Minibinder design against a Mesorhizobium nucleotidyl transferase domain protein

The target is the polymerase nucleotidyl transferase domain-containing protein from Mesorhizobium.

Target sequence: MTAGEIAAYLLGCCGSLGRFESYMFGSTLNGIGEDIDILVVGSVGDALSQLKQELQSASECLPLHILYMQSTEVQHTEFVTREKCVPLTQLASSVAV

Starting minibinder sequence: MTIKEIMEKWKDRIVYESYQEFRRNFTNKEIARLSFSRKFDVIAYVMEENGLVIESEGMADAVKAEFVYYLREYIKQQQ

All structures and binding effects described here come from computation rather than experiment.

The first design makes the binder edits Ile3→Ser and Ser37→Arg, and is predicted to bind about as well as the starting sequence, which remains the reference. In helix 1, the small serine gives up most of isoleucine's contact with target His76. In helix 3, Arg37 still lies against target Asp35 and His65, and a salt bridge replaces the serine's hydrogen bond to Asp35. Nearby, binder Phe36 gains contact with His65 while binder Asp41 loses its hydrogen bond to it. The gains and losses may cancel.

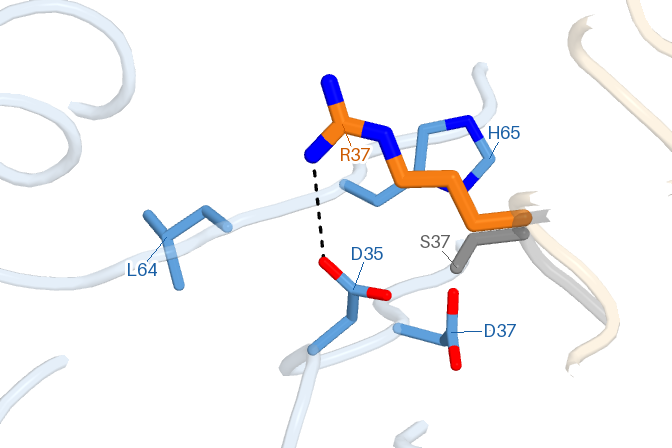
Ser37→Arg near target Asp35 and His65, with the old side chain in gray, the new one in orange and target residues in blue. In every panel, a dashed line is a polar contact in that particular model; the text counts only contacts that most of the models share.

Combining Ser37→Ile with Gly58→Trp is expected to reduce affinity greatly. Isoleucine cannot make the serine's hydrogen bond to target Asp35. In helix 4, where glycine only grazes the target, tryptophan spreads over target Gly42, Leu48, Tyr68, Met69 and Gln70. Meanwhile, binder Asp41 and Met59 lose their hydrogen bonds to target His65 and Glu73, and binder Glu57 comes off Tyr68. The large ring may displace its neighbors, although either edit could be responsible.

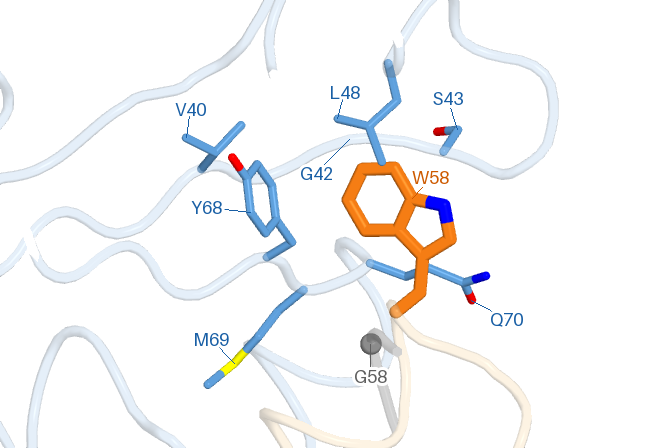
Gly58→Trp with target Gly42, Leu48, Tyr68, Met69 and Gln70.

The edits Phe36→Tyr and Asp61→Thr are predicted to strengthen binding, and this design becomes the reference. Tyr36 keeps the ring's place against target Phe25, Phe79 and Glu83, though it leaves Leu67. In helix 4, Thr61 gives up the aspartate's hydrogen bond to the backbone of target Tyr68, stays on Leu67 and adds Met69. Binder Ala62 loses contact with that methionine, and binder Asp41 loses its hydrogen bond to target His65. Removing a charge from beside nonpolar side chains may outweigh these losses, but the tyrosine's share cannot be separated out.

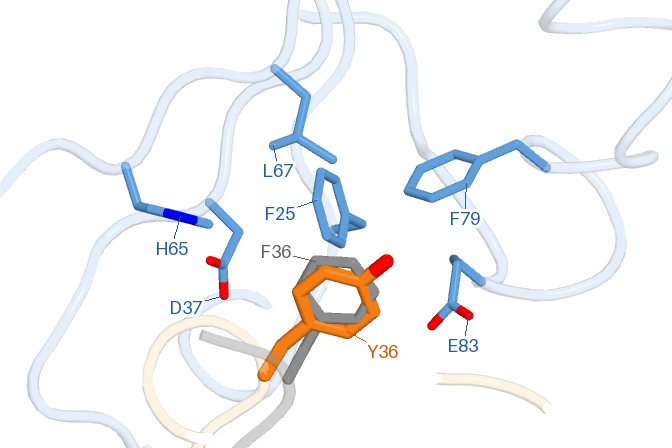
Phe36→Tyr with target Phe25, Leu67, Phe79 and Glu83.

With Thr61→Val and Ala62→Asn, binding is predicted to weaken sharply. In the reference, Thr61 rests on target Leu67 and Met69, and Ala62 sits against target Glu73. The edited binder cannot be placed reliably, so its contacts are unknown. Valine has nearly the shape of threonine but lacks the hydroxyl, while asparagine may need more room than the alanine site offers.

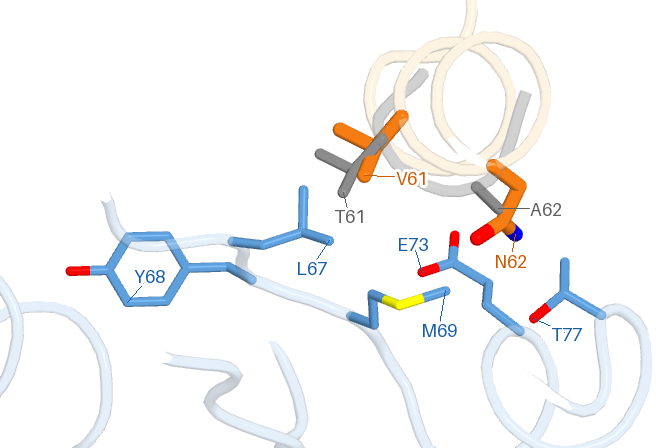
Thr61→Val and Ala62→Asn with target Leu67, Met69 and Glu73.

A design carrying Tyr36→His and Phe40→Leu is expected to have much lower affinity. The original helix 3 rings cover a largely nonpolar surface, Tyr36 on target Phe25, Phe79 and Glu83, and Phe40 on target His65 and Leu67. No trustworthy arrangement of the complex emerges after the edits. Both replacements are smaller and histidine is more polar, so poorer coverage of this surface is a plausible cause.

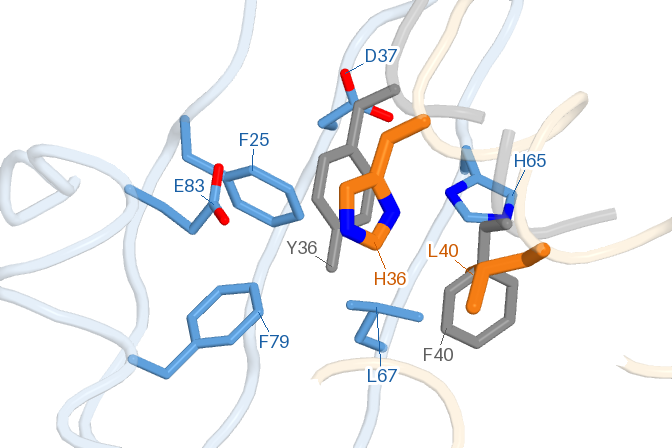
Tyr36→His and Phe40→Leu with target Phe25, His65, Leu67 and Phe79.

Pairing Ile3→Val with Ser56→Val is predicted to weaken binding greatly. Before the edits, Ile3 leans on target His76, and Ser56, in a loop, only brushes target Glu73. Afterward the binder's position is uncertain. The contacts do not explain so large an effect. Since the earlier design with serine at position 3 holds level, suspicion falls on the loop, where a branched valine might restrict the backbone.

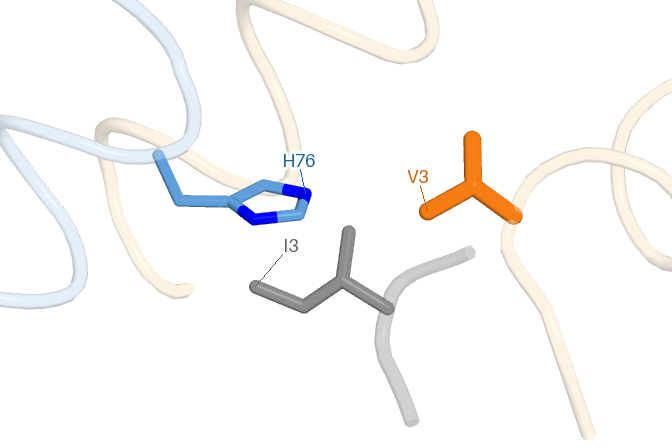
Ile3→Val beside target His76, with the variant overlaid on the earlier design's pose.

Ala62→Tyr and Glu66→Met, both in helix 4, are expected to reduce affinity steeply. In the reference, Ala62 touches target Glu73, while Glu66 lies against target Thr77 and forms a salt bridge with Arg82. The new design has no dependable placement. Methionine cannot keep the salt bridge, and tyrosine is far bulkier than alanine. Both designs that enlarge position 62 fare badly, which suggests limited space there, though each carries another edit.

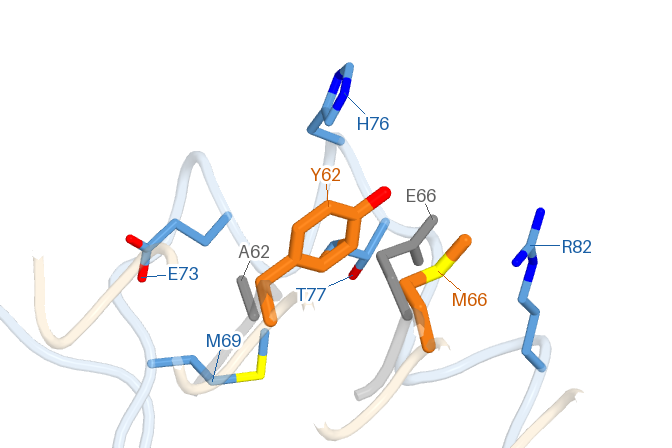
Ala62→Tyr and Glu66→Met with target Glu73, Thr77 and Arg82.

Introducing Phe40→Met and Gly58→Asn is predicted to weaken binding. Met40 retains the phenylalanine's contact with target Leu67 but not with His65. Asn58 adds a hydrogen bond to the backbone of target Tyr68, which glycine scarcely reaches. Elsewhere, binder Tyr36 picks up Leu67, and binder Ser37 no longer sits snugly against target Asp35. The new hydrogen bond may be too little to repay the looser fit along helix 3.

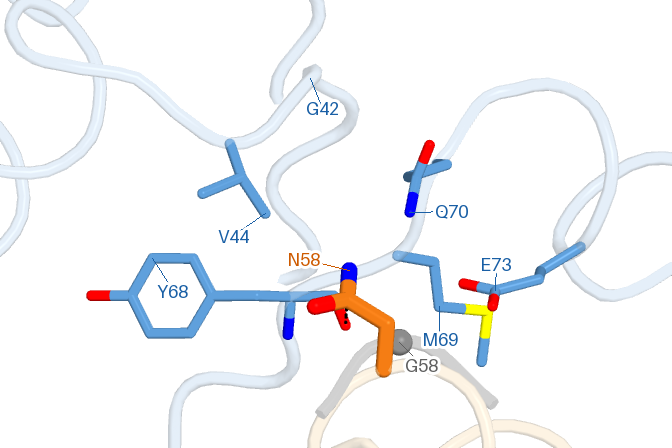
Gly58→Asn with target Tyr68, Met69, Gln70 and Glu73.

For Phe40→Trp with Arg72→Lys, the prediction is a large reduction in affinity. The contacts offer no explanation: Trp40 meets target His65 and Leu67 as phenylalanine does, and Lys72, in helix 4, preserves the arginine's salt bridge to target Glu83. The larger ring might fit awkwardly, or lysine might pair less favorably with the carboxylate. Keeping the same partners does not guarantee the same predicted affinity.

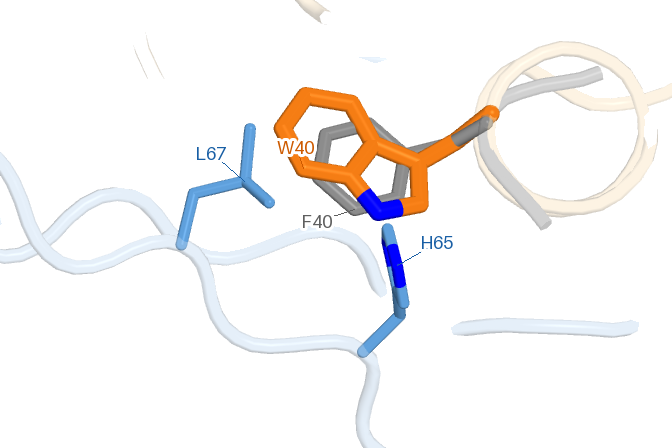
Phe40→Trp with target His65 and Leu67.

Together, Tyr36→Thr and Glu57→Leu are predicted to weaken binding severely. Threonine removes the ring that covers target Phe25, Phe79 and Glu83. Leucine replaces a helix 4 glutamate that forms a salt bridge with target Lys52 and touches Tyr68. The resulting complex is too uncertain to read contacts from, and losing either the ring or the charge could account for the outcome.

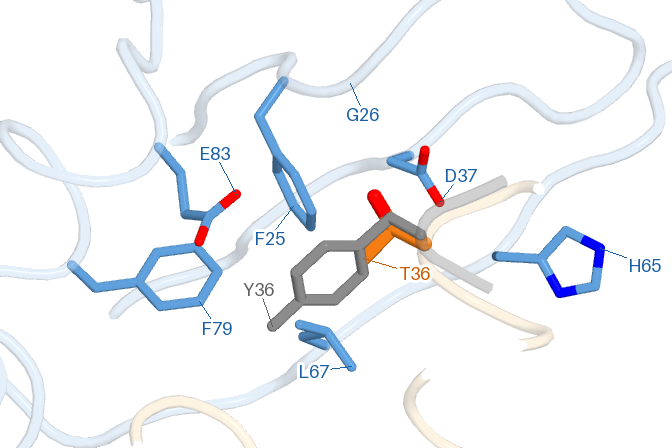
Tyr36→Thr with target Phe25, Leu67, Phe79 and Glu83.

The edits Gly58→Thr and Met59→Lys are expected to enhance affinity, and they join Tyr36 and Thr61 in a new reference. Where glycine makes only glancing contact, Thr58 settles against target Tyr68, Met69 and Gln70 and forms hydrogen bonds with Gln70 and Glu73. Lys59 keeps the methionine's hydrogen bond to Glu73, which comes from the binder's backbone. The new contacts suggest that a compact hydroxyl-bearing side chain suits this partly polar site, although lysine's positive charge may also help near the glutamate.

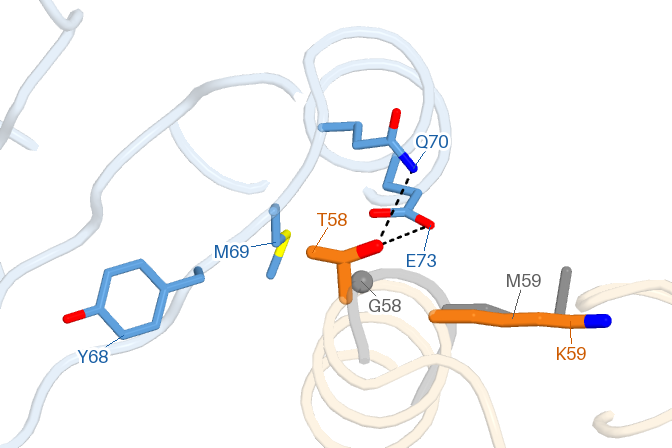
Gly58→Thr and Met59→Lys with target Tyr68, Met69, Gln70 and Glu73.

Further along helix 4, Tyr69→Leu and Arg72→Leu are predicted to weaken binding. Leu69 touches target Arg82 as the tyrosine does, but Leu72 loses the salt bridge to target Glu83 and finds no lasting partner. Binder Tyr36 gains a hydrogen bond to Glu83, while binder Ser37 loses its close fit against target Asp35. The missing charge pair is a likely cost that the added hydrogen bond does not seem to cover.

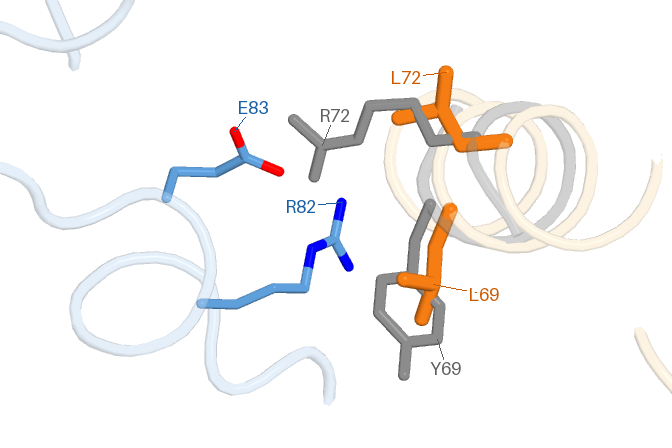
Tyr69→Leu and Arg72→Leu with target Arg82 and Glu83.

With Glu57→Arg and Glu66→His, affinity is expected to fall greatly. In the reference, these glutamates form salt bridges with target Lys52 and Arg82, respectively, and Glu66 also touches target Thr77. The edited binder takes up no well-defined position. Both negative charges are gone, and arginine would bring a positive charge toward Lys52, so an electrostatic mismatch is a reasonable inference.

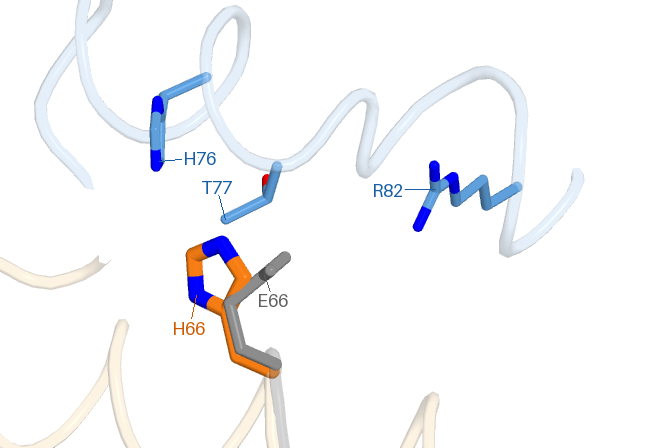
Glu66→His with target His76, Thr77 and Arg82.

A design with Thr61→Asn and Arg72→Tyr is predicted to bind more weakly than the reference. Asn61 stays on target Met69 and forms a hydrogen bond to the backbone of Tyr68, but gives up threonine's contact with Leu67. Tyr72 loses the salt bridge to target Glu83 and makes no consistent contact in its place. This echoes the Leu72 design, and hints that the backbone hydrogen bond, also made by the original Asp61, is of limited value.

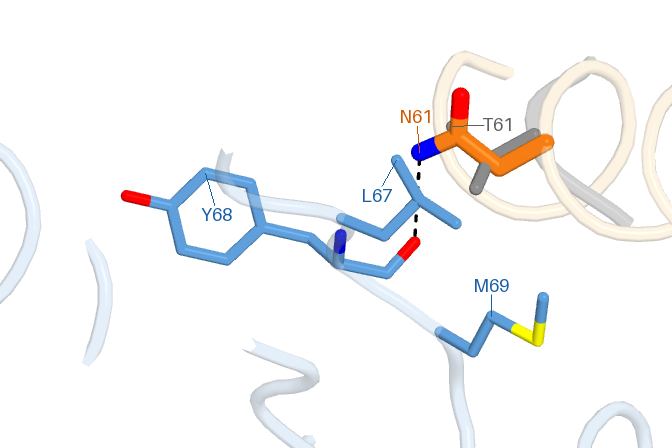
Thr61→Asn with target Leu67, Tyr68 and Met69.

Lys59→Arg and Glu66→Ala are expected to leave affinity essentially unchanged, and the reference is kept. Arg59 maintains the backbone hydrogen bond to target Glu73. Ala66 loses the salt bridge to target Arg82 and hardly reaches Thr77. Binder Tyr36 gains contact with target His65, and binder Ile3 leaves target His76. Unless these other changes compensate, the Glu66 salt bridge appears dispensable. The poor outcomes with Met66 and His66 may therefore reflect their partner edits at positions 62 and 57, or a poor fit of those particular side chains.

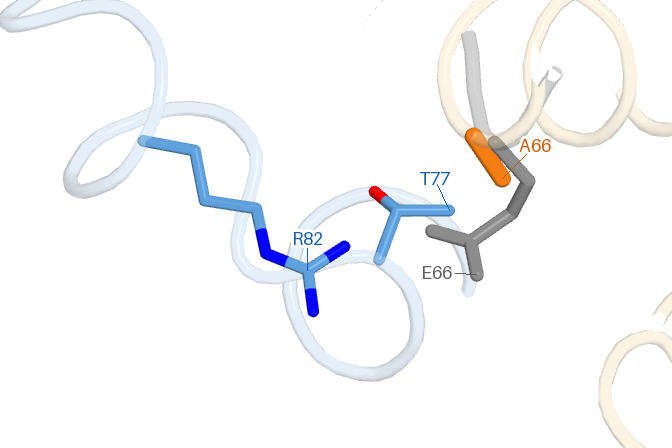
Glu66→Ala with target Thr77 and Arg82.

Combining Asp41→Leu with Thr58→Tyr is predicted to weaken binding. In helix 3, Asp41 only skims target His65, and leucine has no persistent target contact. Tyr58 lies across target Val44, Tyr68, Met69, Gln70 and Glu73 and forms hydrogen bonds to the backbone of Gly42 and Val44. However, threonine's hydrogen bonds to Gln70 and Glu73 disappear, as does the one from the backbone of binder Lys59 to Glu73. The Trp58 design loses the same backbone bond, suggesting that a large ring here pushes the adjoining backbone away.

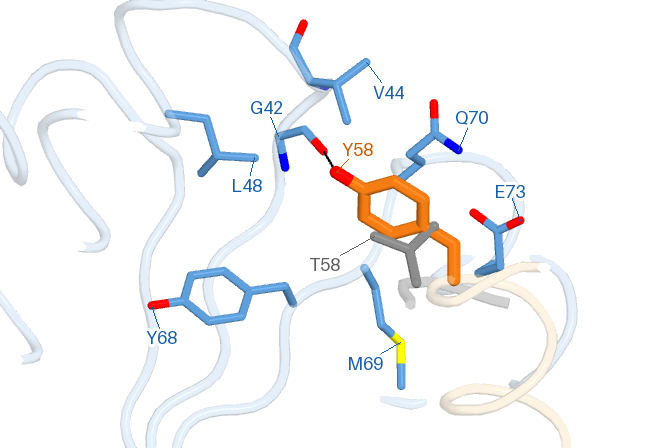
Thr58→Tyr with target Gly42, Val44, Tyr68, Gln70 and Glu73.

The best design overall carries Phe36→Tyr, Gly58→Thr, Met59→Lys and Asp61→Thr. It is predicted to bind more strongly than the starting minibinder, and its interface is modelled with confidence.

Final sequence: MTIKEIMEKWKDRIVYESYQEFRRNFTNKEIARLSYSRKFDVIAYVMEENGLVIESETKATAVKAEFVYYLREYIKQQQ

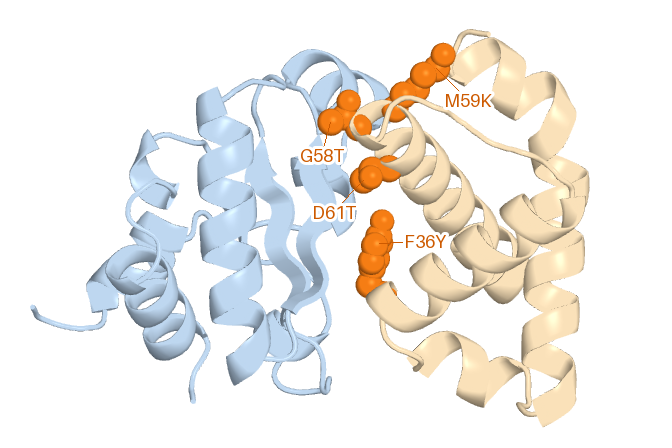
The whole final complex, with the target in pale blue, the binder in pale orange and side chains that differ from the start as orange spheres.

The predictions favor a binder that engages this target mainly through helices 3 and 4, though every edit is tested in a pair and single-position preferences remain inferences. On helix 3, they favor Tyr36 over target Phe25 and Phe79, Phe40 against target His65 and Leu67, and a polar partner for target Asp35 at position 37. On helix 4, they favor compact side chains: Thr58 to bond with target Gln70 and Glu73, Thr61 against target Leu67 and Met69, and alanine at 62. Position 59 accepts lysine or arginine, with its backbone bonded to Glu73. Complementary charges are preferred at binder Glu57 and Arg72, facing target Lys52 and Glu83, whereas the contacts of binder Ile3 and Glu66 seem less important.

The predictions disfavor shrinking the ring at position 36, replacing Phe40, putting a large ring at 58, enlarging Ala62, removing the charge at 57 or 72, and possibly placing valine in the loop at 56. Added contacts appear to help most when they leave the neighboring interactions intact.